# A nanobody against arsenate reductase

We begin with a 115-residue nanobody that, in the model, sets all three CDR loops against a mostly helical face of arsenate reductase from Rhodobacterales. Structures and binding effects here are all computed; no binder has been made or tested.

Target: MLIYGLKNCDTCRKAMRSLPDAKLIDVRADGVPVDVMGQAFNTFGDALVNKRSTTWRALTESQRAEDTLELLSEHPALMKRPLIACNDKVFLGWNNEIEADIKALS

Starting nanobody: EVQLVESGGGLVQTGDSLRLSCAASGSLENVYTMAWFRQAPGKQRELVARVYWDGSISYADFAKVRFTISRDTAKQTVYLQMSSLRPEDTAVYYCAVIKGLKKYWGQGTQVTVSS

Predicted complex (target, then binder):
């Protein structure tokens, strides 16, 4: 089980505490494998972008209208975290429903 | 990392065709997209065409009819076939790759279209 996120992300730390066998992958350092990113993009689309962040609010309208992968490559901090890969499924974010679903798979 | 080398630019006349090539080398695992951008003097860089990891293609409106992007995965090369060239197509054309949430650029190739 792999958790894609950032080392300094509180939500990622919450997920790691609940999933002790998971490994954290820092997306700025190691990226996201194309098969995982492809599945995430097809599943979530523009929901991959954190539109509540200060980084998003600083963008112009033309920047916000860019292709999602372009936007994330320019501003990796906009990618919602964590992105969790487990048993050929992907989950985005961390809440009680996601936690229950993941634990039901393991 | 990823290195990108564009070629095929030059001086051509209105109505001519030109094929640009971008050879990619280095660590090419996890490439999400390969794309062509262009930048005319005094203008912002703009998308021309993009190919995604699954082979799907997106074109800018100005490019849809006259330009064709293609990829040779065995050679890790992306091409831009340009036809019916006009003076307003004069620009530096850049190859770009998105890999692991990071974008890589080539140095560009000049295309100049005379009337």
């Amino acid at each position: 089980m792999l958790i894609y996120g950032l080392k300094n992300c509180d939500t990622c730390r919450k997920a790691m505490r609940s999933l002790p066998d998971a490994k954290l992958i820092d997306v700025r350092a190691d990226g996201v494998p194309v098969d995982v990113m492809g599945q995430a993009f097809n599943t979530f689309g523009d929901a991959l972008v954190n539109k509540r962040s200060t980084t998003w609010r600083a963008l112009t309208e033309s920047q916000r209208a860019e292709d999602t992968l372009e936007l994330l490559s320019e501003h990796p901090a906009l990618m919602k975290r964590p992105l969790i890969a487990c048993n050929d499924k992907v989950f985005l974010g961390w809440n009680n429903e996601i936690e229950a679903d993941i634990k039901a798979l393991s | 990392e990823v290195q990108l080398v564009e070629s095929g630019g030059g001086l051509v006349q209105t109505g001519d065709s030109l094929r640009l090539s971008c050879a990619a080398s280095g660590s090419l695992e996890n490439v999400y997209t390969m794309a062509w951008f262009r930048q005319a003097p005094g203008k912002q860089r703009e998308l021309v065409a993009r190919v995604y990891w699954d082979g799907s293609i997106s074109y800018a409106d100005f490019a849809k009819v006259r330009f064709t992007i293609s990829r040779d995965t065995a050679k890790q090369t992306v091409y831009l076939q340009m036809s019916s060239l006009r003076p307003e197509d004069t620009a530096v054309y850049y190859c770009a790759v998105i890999k692991g949430l990071k974008k890589y650029w080539g140095q560009g190739t000049q295309v100049t279209v005379s009337s």

Residues are numbered sequentially along each chain, not by an antibody scheme. In CDR1, binder Asn30 and Tyr32 hydrogen-bond to the target backbone at Val34 and Val32, respectively. Binder Tyr32 and Trp53 lie against a nonpolar patch around the target's Val34 and Leu69. Nearby, the target's acidic Asp67 and Glu70 meet binder Arg50 and Tyr52 from CDR2 and Lys103 from CDR3.

Each mutant is built on, and compared with, the best design so far, which we call the incumbent.

## Y32S + Y52F

Y32S + Y52F gives a large loss in predicted affinity. The mutant has no reliable pose, so we reason from the incumbent's contacts. Serine is too short to cover the target's Val34, Met37 and Leu69 as Tyr32 does, and phenylalanine lacks the hydroxyl that Tyr52 offers to target Asp67. Either change could be responsible.

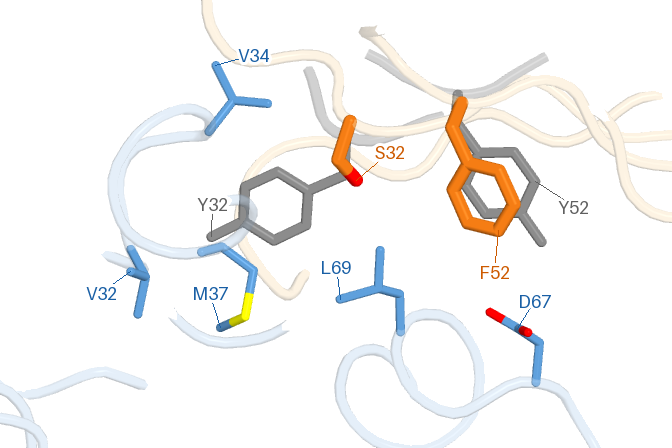
Y32S + Y52F near target Val32, Val34, Met37, Asp67 and Leu69, with old side chains gray, new ones orange and target residues blue. Dashes in these pictures mark polar contacts in a single prediction; the text follows the consensus of the predictions, so the two can differ.

## R50H + Y52P

Predicted binding after R50H + Y52P is sharply reduced, again without a dependable pose. Binder Arg50 forms salt bridges with target Asp67 and Glu70, which a shorter, mostly neutral histidine is unlikely to keep. Proline cannot replace the Tyr52 hydrogen bond and may also distort CDR2.

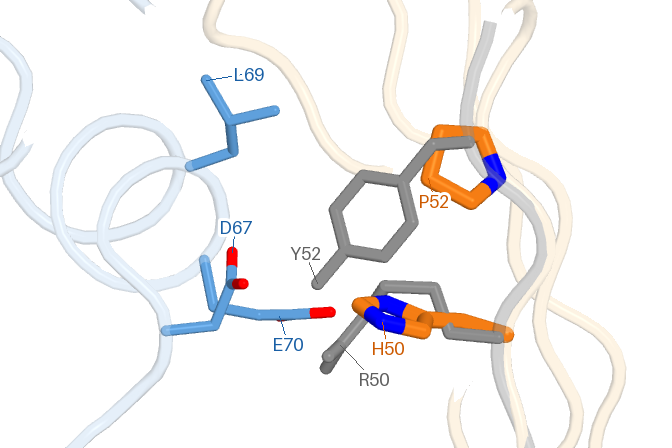
R50H + Y52P, laid onto the incumbent's pose, beside target Asp67, Leu69 and Glu70.

## I98L + K103G

The I98L + K103G mutant is expected to be far less able to bind, and its placement is uncertain. In CDR3, Ile98 rests on the target's Leu69, Glu70 and Ser73, while Lys103 pairs with Glu70. Leucine changes the shape of the first contact; glycine removes the charge pair and may loosen the loop. We cannot separate the effects.

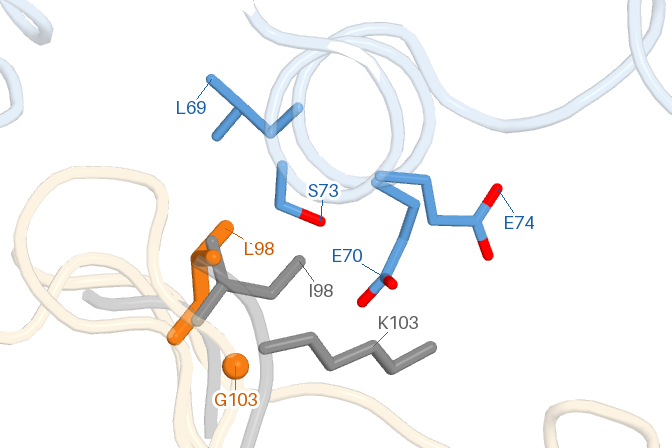
I98L + K103G with target Leu69, Glu70, Ser73 and Glu74.

## Y32T + R50E

Y32T + R50E brings a steep fall in computed affinity, and no convincing complex emerges. Threonine gives up the binder's Tyr32 ring on the nonpolar patch, while glutamate puts a negative charge where Arg50 faces target Asp67 and Glu70. Both are plausible causes.

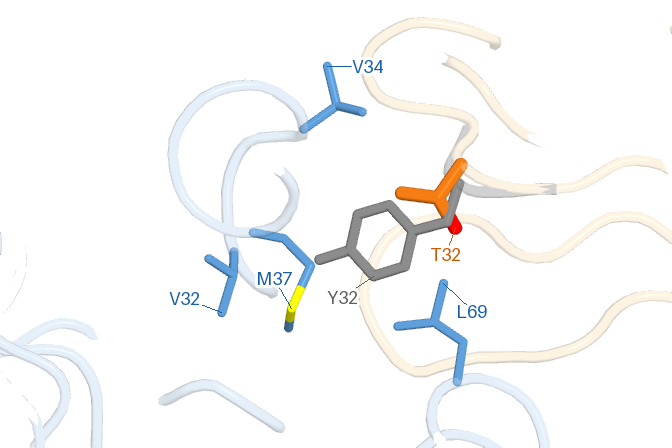
Y32T, laid onto the incumbent's pose, near target Val32, Val34, Met37 and Leu69.

## N30D + G100R

Binding after N30D + G100R is predicted to improve. Binder Gly100 only grazes the target, whereas Arg100 lies against target Val32 and Pro33 and hydrogen-bonds to the backbone of the target's Asp30. Neighboring binder Leu101 gains contact with target Gly31 and Val32.

The binder's own new Asp30 keeps the bond to the target's Val34 backbone and now packs against that residue too, although it sits near the like charge of target Asp35. Fuller coverage of this target loop may explain the gain, but neither mutation is isolated. Both go into the new incumbent.

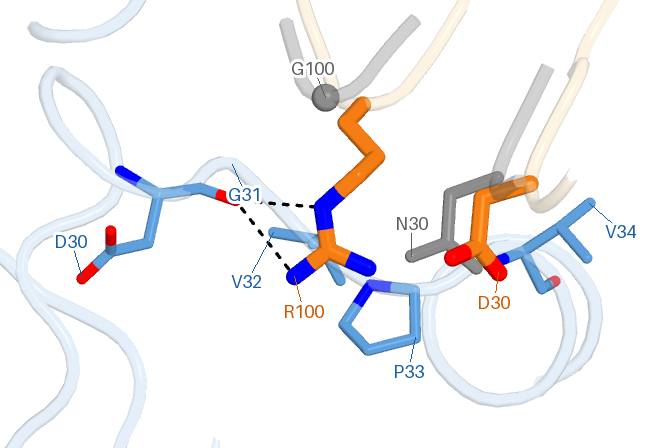
N30D + G100R along target Asp30, Gly31, Val32, Pro33 and Val34.

## D30F + Y32F

D30F + Y32F is thought to leave the nanobody much less able to bind, with no trustworthy pose. Both mutations remove polar groups from CDR1 residues that hydrogen-bond to the target backbone, at Val34 and Val32. The ring at binder position 30 may also be too bulky.

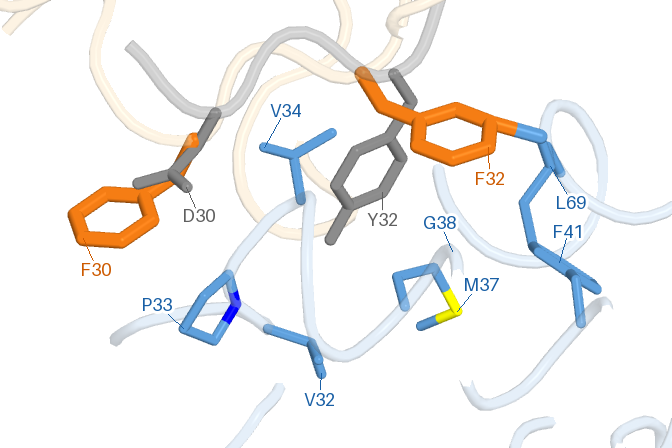
D30F + Y32F near target Val32, Pro33, Val34, Met37 and Leu69.

## D30T

D30T alone causes a large loss in modelled affinity, and the pose becomes unreliable. Aspartate and asparagine at this binder position both reach the target's Val34 backbone. Threonine is polar too, but it branches closer to the main chain, so we infer that shape and reach matter here.

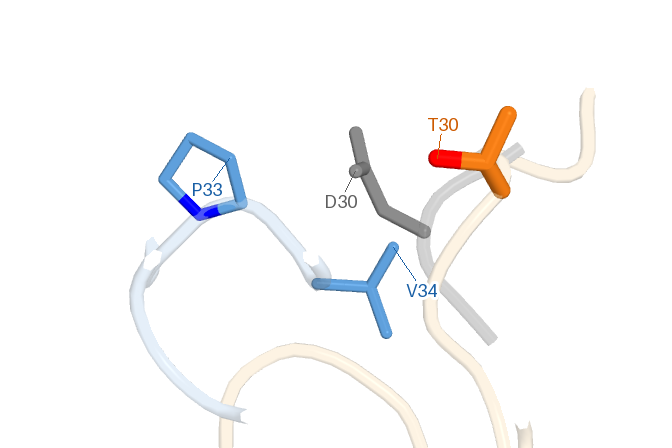
D30T, laid onto the incumbent's pose, beside target Pro33 and Val34.

## I98T

Predicted binding after I98T is stronger. In the incumbent, binder Ile98 packs only against target Glu70, and threonine keeps that contact. Around it, binder Thr33 gains a hydrogen bond to Glu70, Tyr32 reaches target Ser73, and Tyr52 settles against target Asp67. Binder Leu101 lets go of target Val32, Met37 and Leu72.

A smaller, polar side chain probably suits the neighboring carboxylate and lets the loops reseat. We carry I98T forward.

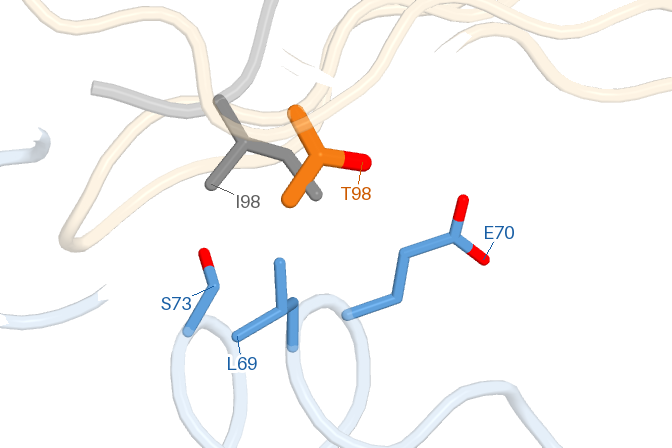
I98T with target Leu69, Glu70 and Ser73.

## Y32F + T98R

The Y32F + T98R mutant is expected to bind about as well as the incumbent. Binder Phe32 still covers target Val34 and Met37 but loses the backbone hydrogen bond and the contacts with Leu69 and Ser73. Binder Arg98 makes salt bridges with target Glu70 and Glu74, while Thr33 loses its bond to Glu70. Gains and losses may cancel, and the incumbent stays.

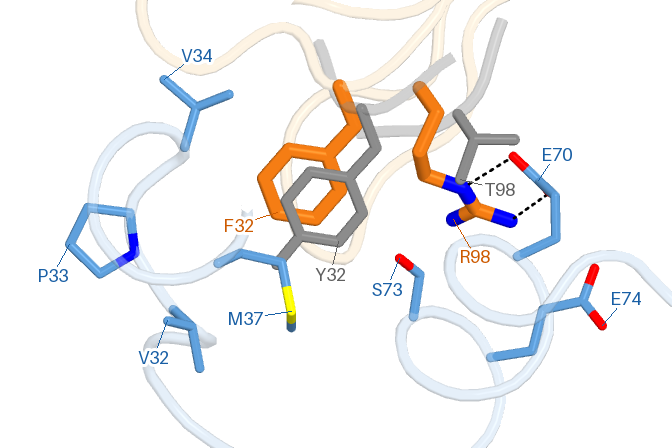
Y32F + T98R near target Val32, Val34, Met37, Glu70, Ser73 and Glu74.

## Y32V

Y32V produces a large drop in predicted affinity. Valine still touches target Val34 and Leu69, but loses Met37, Ser73 and the bond to the Val32 backbone. The effect spreads: binder Asp30 loses its hold on target Val34, and Trp53 leaves target Phe41. New CDR3 contacts with target Ser73 and Glu74 do not compensate. This single mutation suggests that the tyrosine helps seat its neighbors.

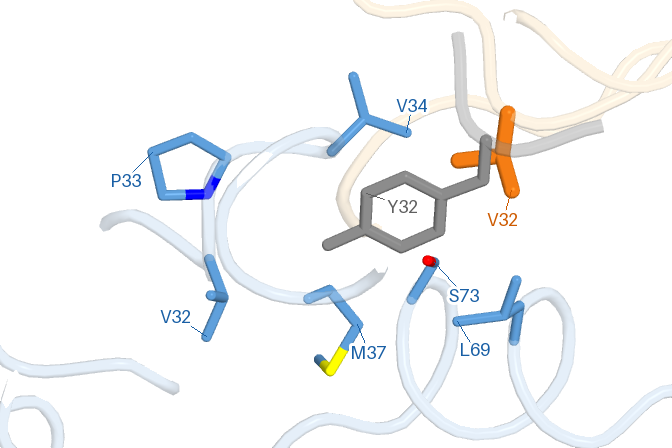
Y32V with target Val32, Val34, Met37, Leu69 and Ser73.

## D30N + R100P

Binding after D30N + R100P is computed to improve. The binder's restored Asn30 keeps the bond to the target's Val34 backbone, though it packs less. Binder Pro100 stays against target Gly31 and Val32, giving up arginine's hydrogen bond and its contact with Pro33. Binder Thr98 gains a hydrogen bond to target Glu70.

The contacts alone hardly explain the gain. Proline may stiffen CDR3, and a neutral amide may sit better near target Asp35. The pair enters the incumbent together.

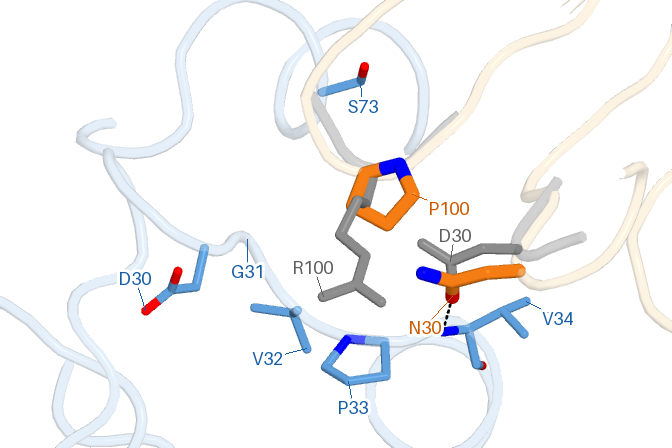
D30N + R100P near target Asp30, Gly31, Val32, Pro33 and Val34.

## Y52H

Y52H is thought to leave the nanobody just as able to bind. Histidine preserves the hydrogen bond and packing with target Asp67, although its contact with Leu69 is gone, as is binder Arg50's salt bridge to Asp67. A ring that can hydrogen-bond seems sufficient here. We keep tyrosine.

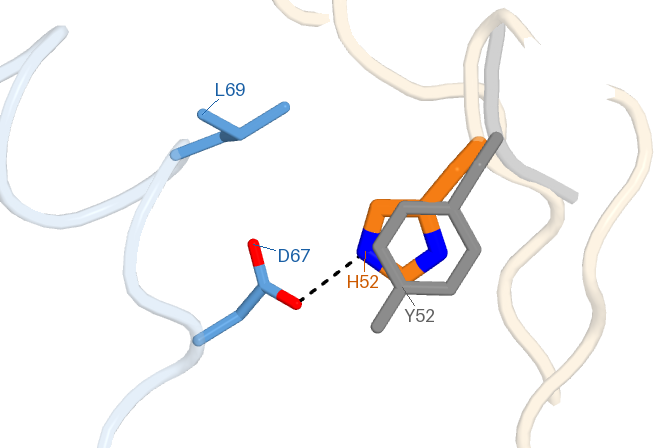
Y52H beside target Asp67 and Leu69.

## W53N + P100Y

W53N + P100Y shows a large loss in computed affinity and yields no credible pose. Binder Trp53 spans target Val34, Gly38, Phe41 and Leu69, a surface that a small polar asparagine is unlikely to cover. Tyrosine at binder position 100 adds bulk and removes proline's constraint, so the cause could lie in either loop.

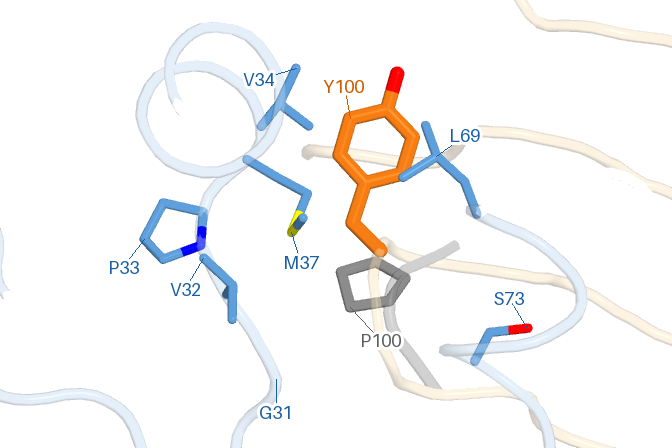
P100Y near target Gly31, Val32, Pro33 and Val34.

## W53Y

Predicted binding after W53Y is essentially unchanged. Tyrosine retains packing on target Val34, Gly38 and Leu69. It loses Phe41 but adds hydrogen bonds to target Asn42 and the Gly38 backbone, apparently an even trade. Tryptophan remains in the incumbent.

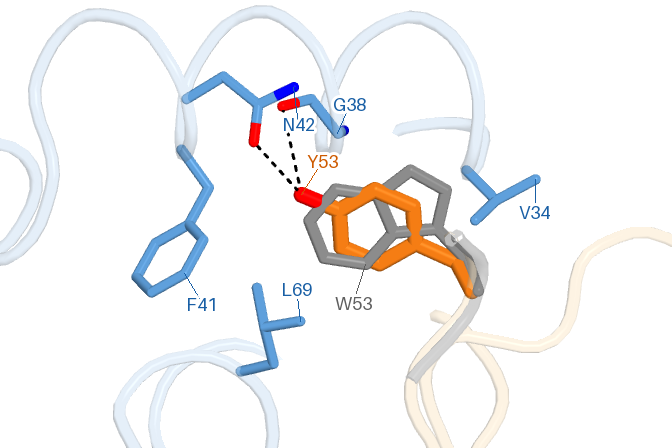
W53Y with target Val34, Gly38, Phe41, Asn42 and Leu69.

## R50E

The R50E mutant is expected to be less able to bind. The binder's salt bridges to target Asp67 and Glu70 give way to a carboxylate close to both, and binder Tyr52 shifts its packing from Asp67 to Phe41. Lost attraction and added repulsion are the likely explanation, so we retain arginine.

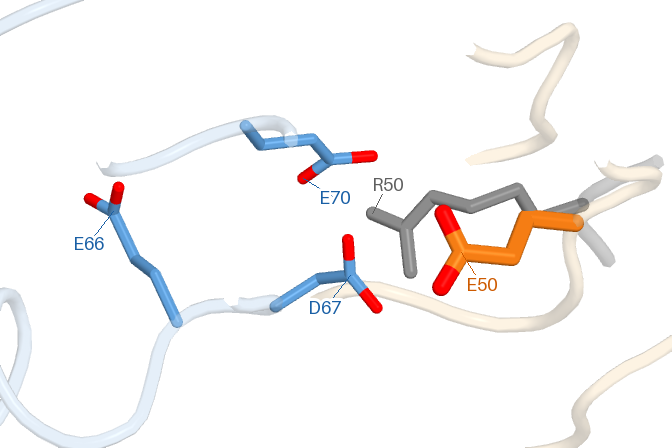
R50E facing target Glu66, Asp67 and Glu70.

## Y32M + K102R

Y32M + K102R gives a severe loss in predicted affinity. Binder Met32 covers target Val34, Met37 and Leu69 but loses Ser73 and the backbone bond to Val32. Binder Lys102 only brushes target Ser73, whereas arginine bonds to the backbone of target Arg28. Meanwhile, binder Thr98 and Lys99 lose their bonds to target Glu70 and Ser73. Nonpolar coverage may not be enough at position 32, though Arg102 could also be shifting CDR3.

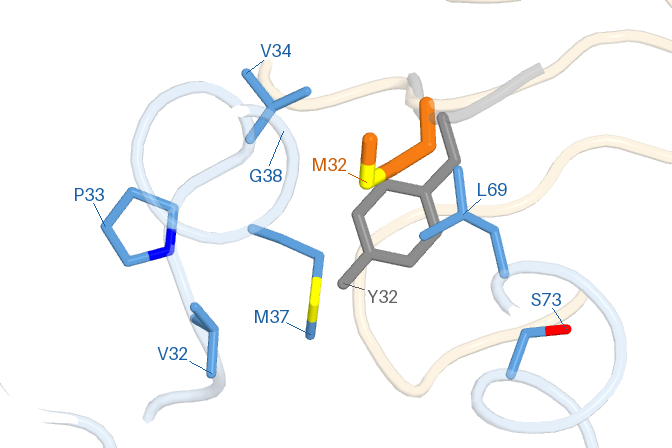
Y32M near target Val32, Val34, Met37, Leu69 and Ser73.

## Y32I + T98N

Modelled binding after Y32I + T98N is greatly reduced. Binder Ile32 loses target Met37 and the Val32 backbone bond, and Trp53 comes off target Phe41, echoing Y32V. Binder Asn98 touches target Glu70 without threonine's hydrogen bond, and Lys103 loses its salt bridge there. Both parts of the interface appear to suffer, and the incumbent stands.

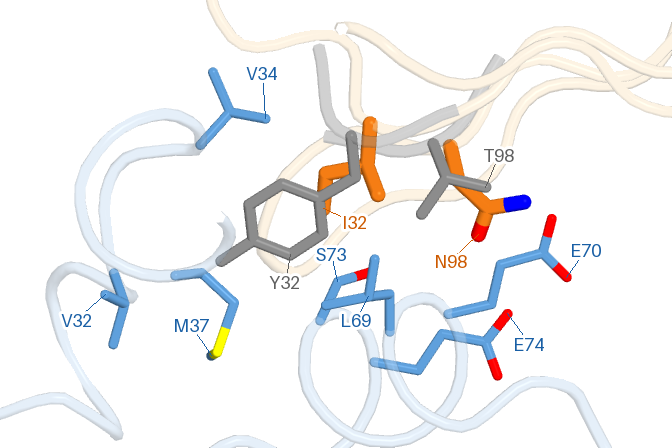
Y32I + T98N near target Val32, Val34, Met37, Leu69, Glu70 and Ser73.

## What this target wants

The best design is the incumbent established by D30N + R100P. With position 30 back to asparagine, it differs from the start only by I98T + G100P. It has a confidently modelled interface and is predicted to bind far better than the starting nanobody.

Best design: EVQLVESGGGLVQTGDSLRLSCAASGSLENVYTMAWFRQAPGKQRELVARVYWDGSISYADFAKVRFTISRDTAKQTVYLQMSSLRPEDTAVYYCAVTKPLKKYWGQGTQVTVSS

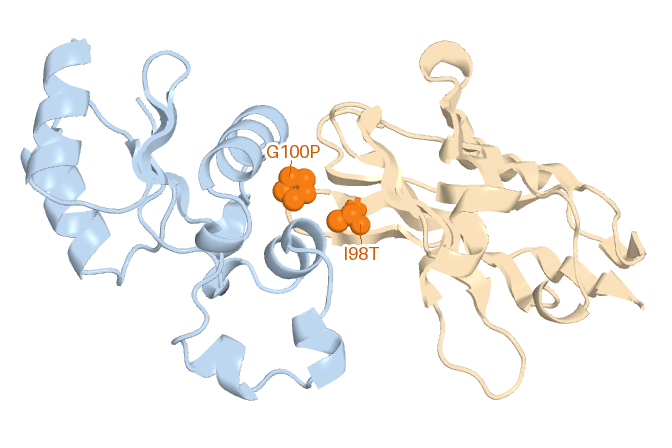
The whole complex, with the target pale blue, the binder pale orange and the side chains that differ from the start as orange spheres.

On the target's nonpolar patch around Val34, Met37 and Leu69, the predictions favor aromatic rings. Binder position 32 does best with tyrosine, which also bonds to the target's Val32 backbone; phenylalanine holds level only in the mutant that also carries Arg98. Binder position 53 takes tryptophan or tyrosine.

At the target's Asp67 and Glu70, they favor positive charges and hydrogen-bond donors: binder Arg50, tyrosine or histidine at 52, and Thr98 in place of isoleucine. Binder Thr33 and Lys103 also engage Glu70, though neither is varied alone.

Along the target's Gly31 to Val34, they favor asparagine or aspartate at binder position 30 for the backbone bond, and a side chain at 100 that lies against the loop, with Asn30 and Pro100 the best pairing tried.

The predictions argue against a small or aliphatic residue at binder position 32, threonine at 30, and a negative charge at 50, where the binder faces the target's acidic pair.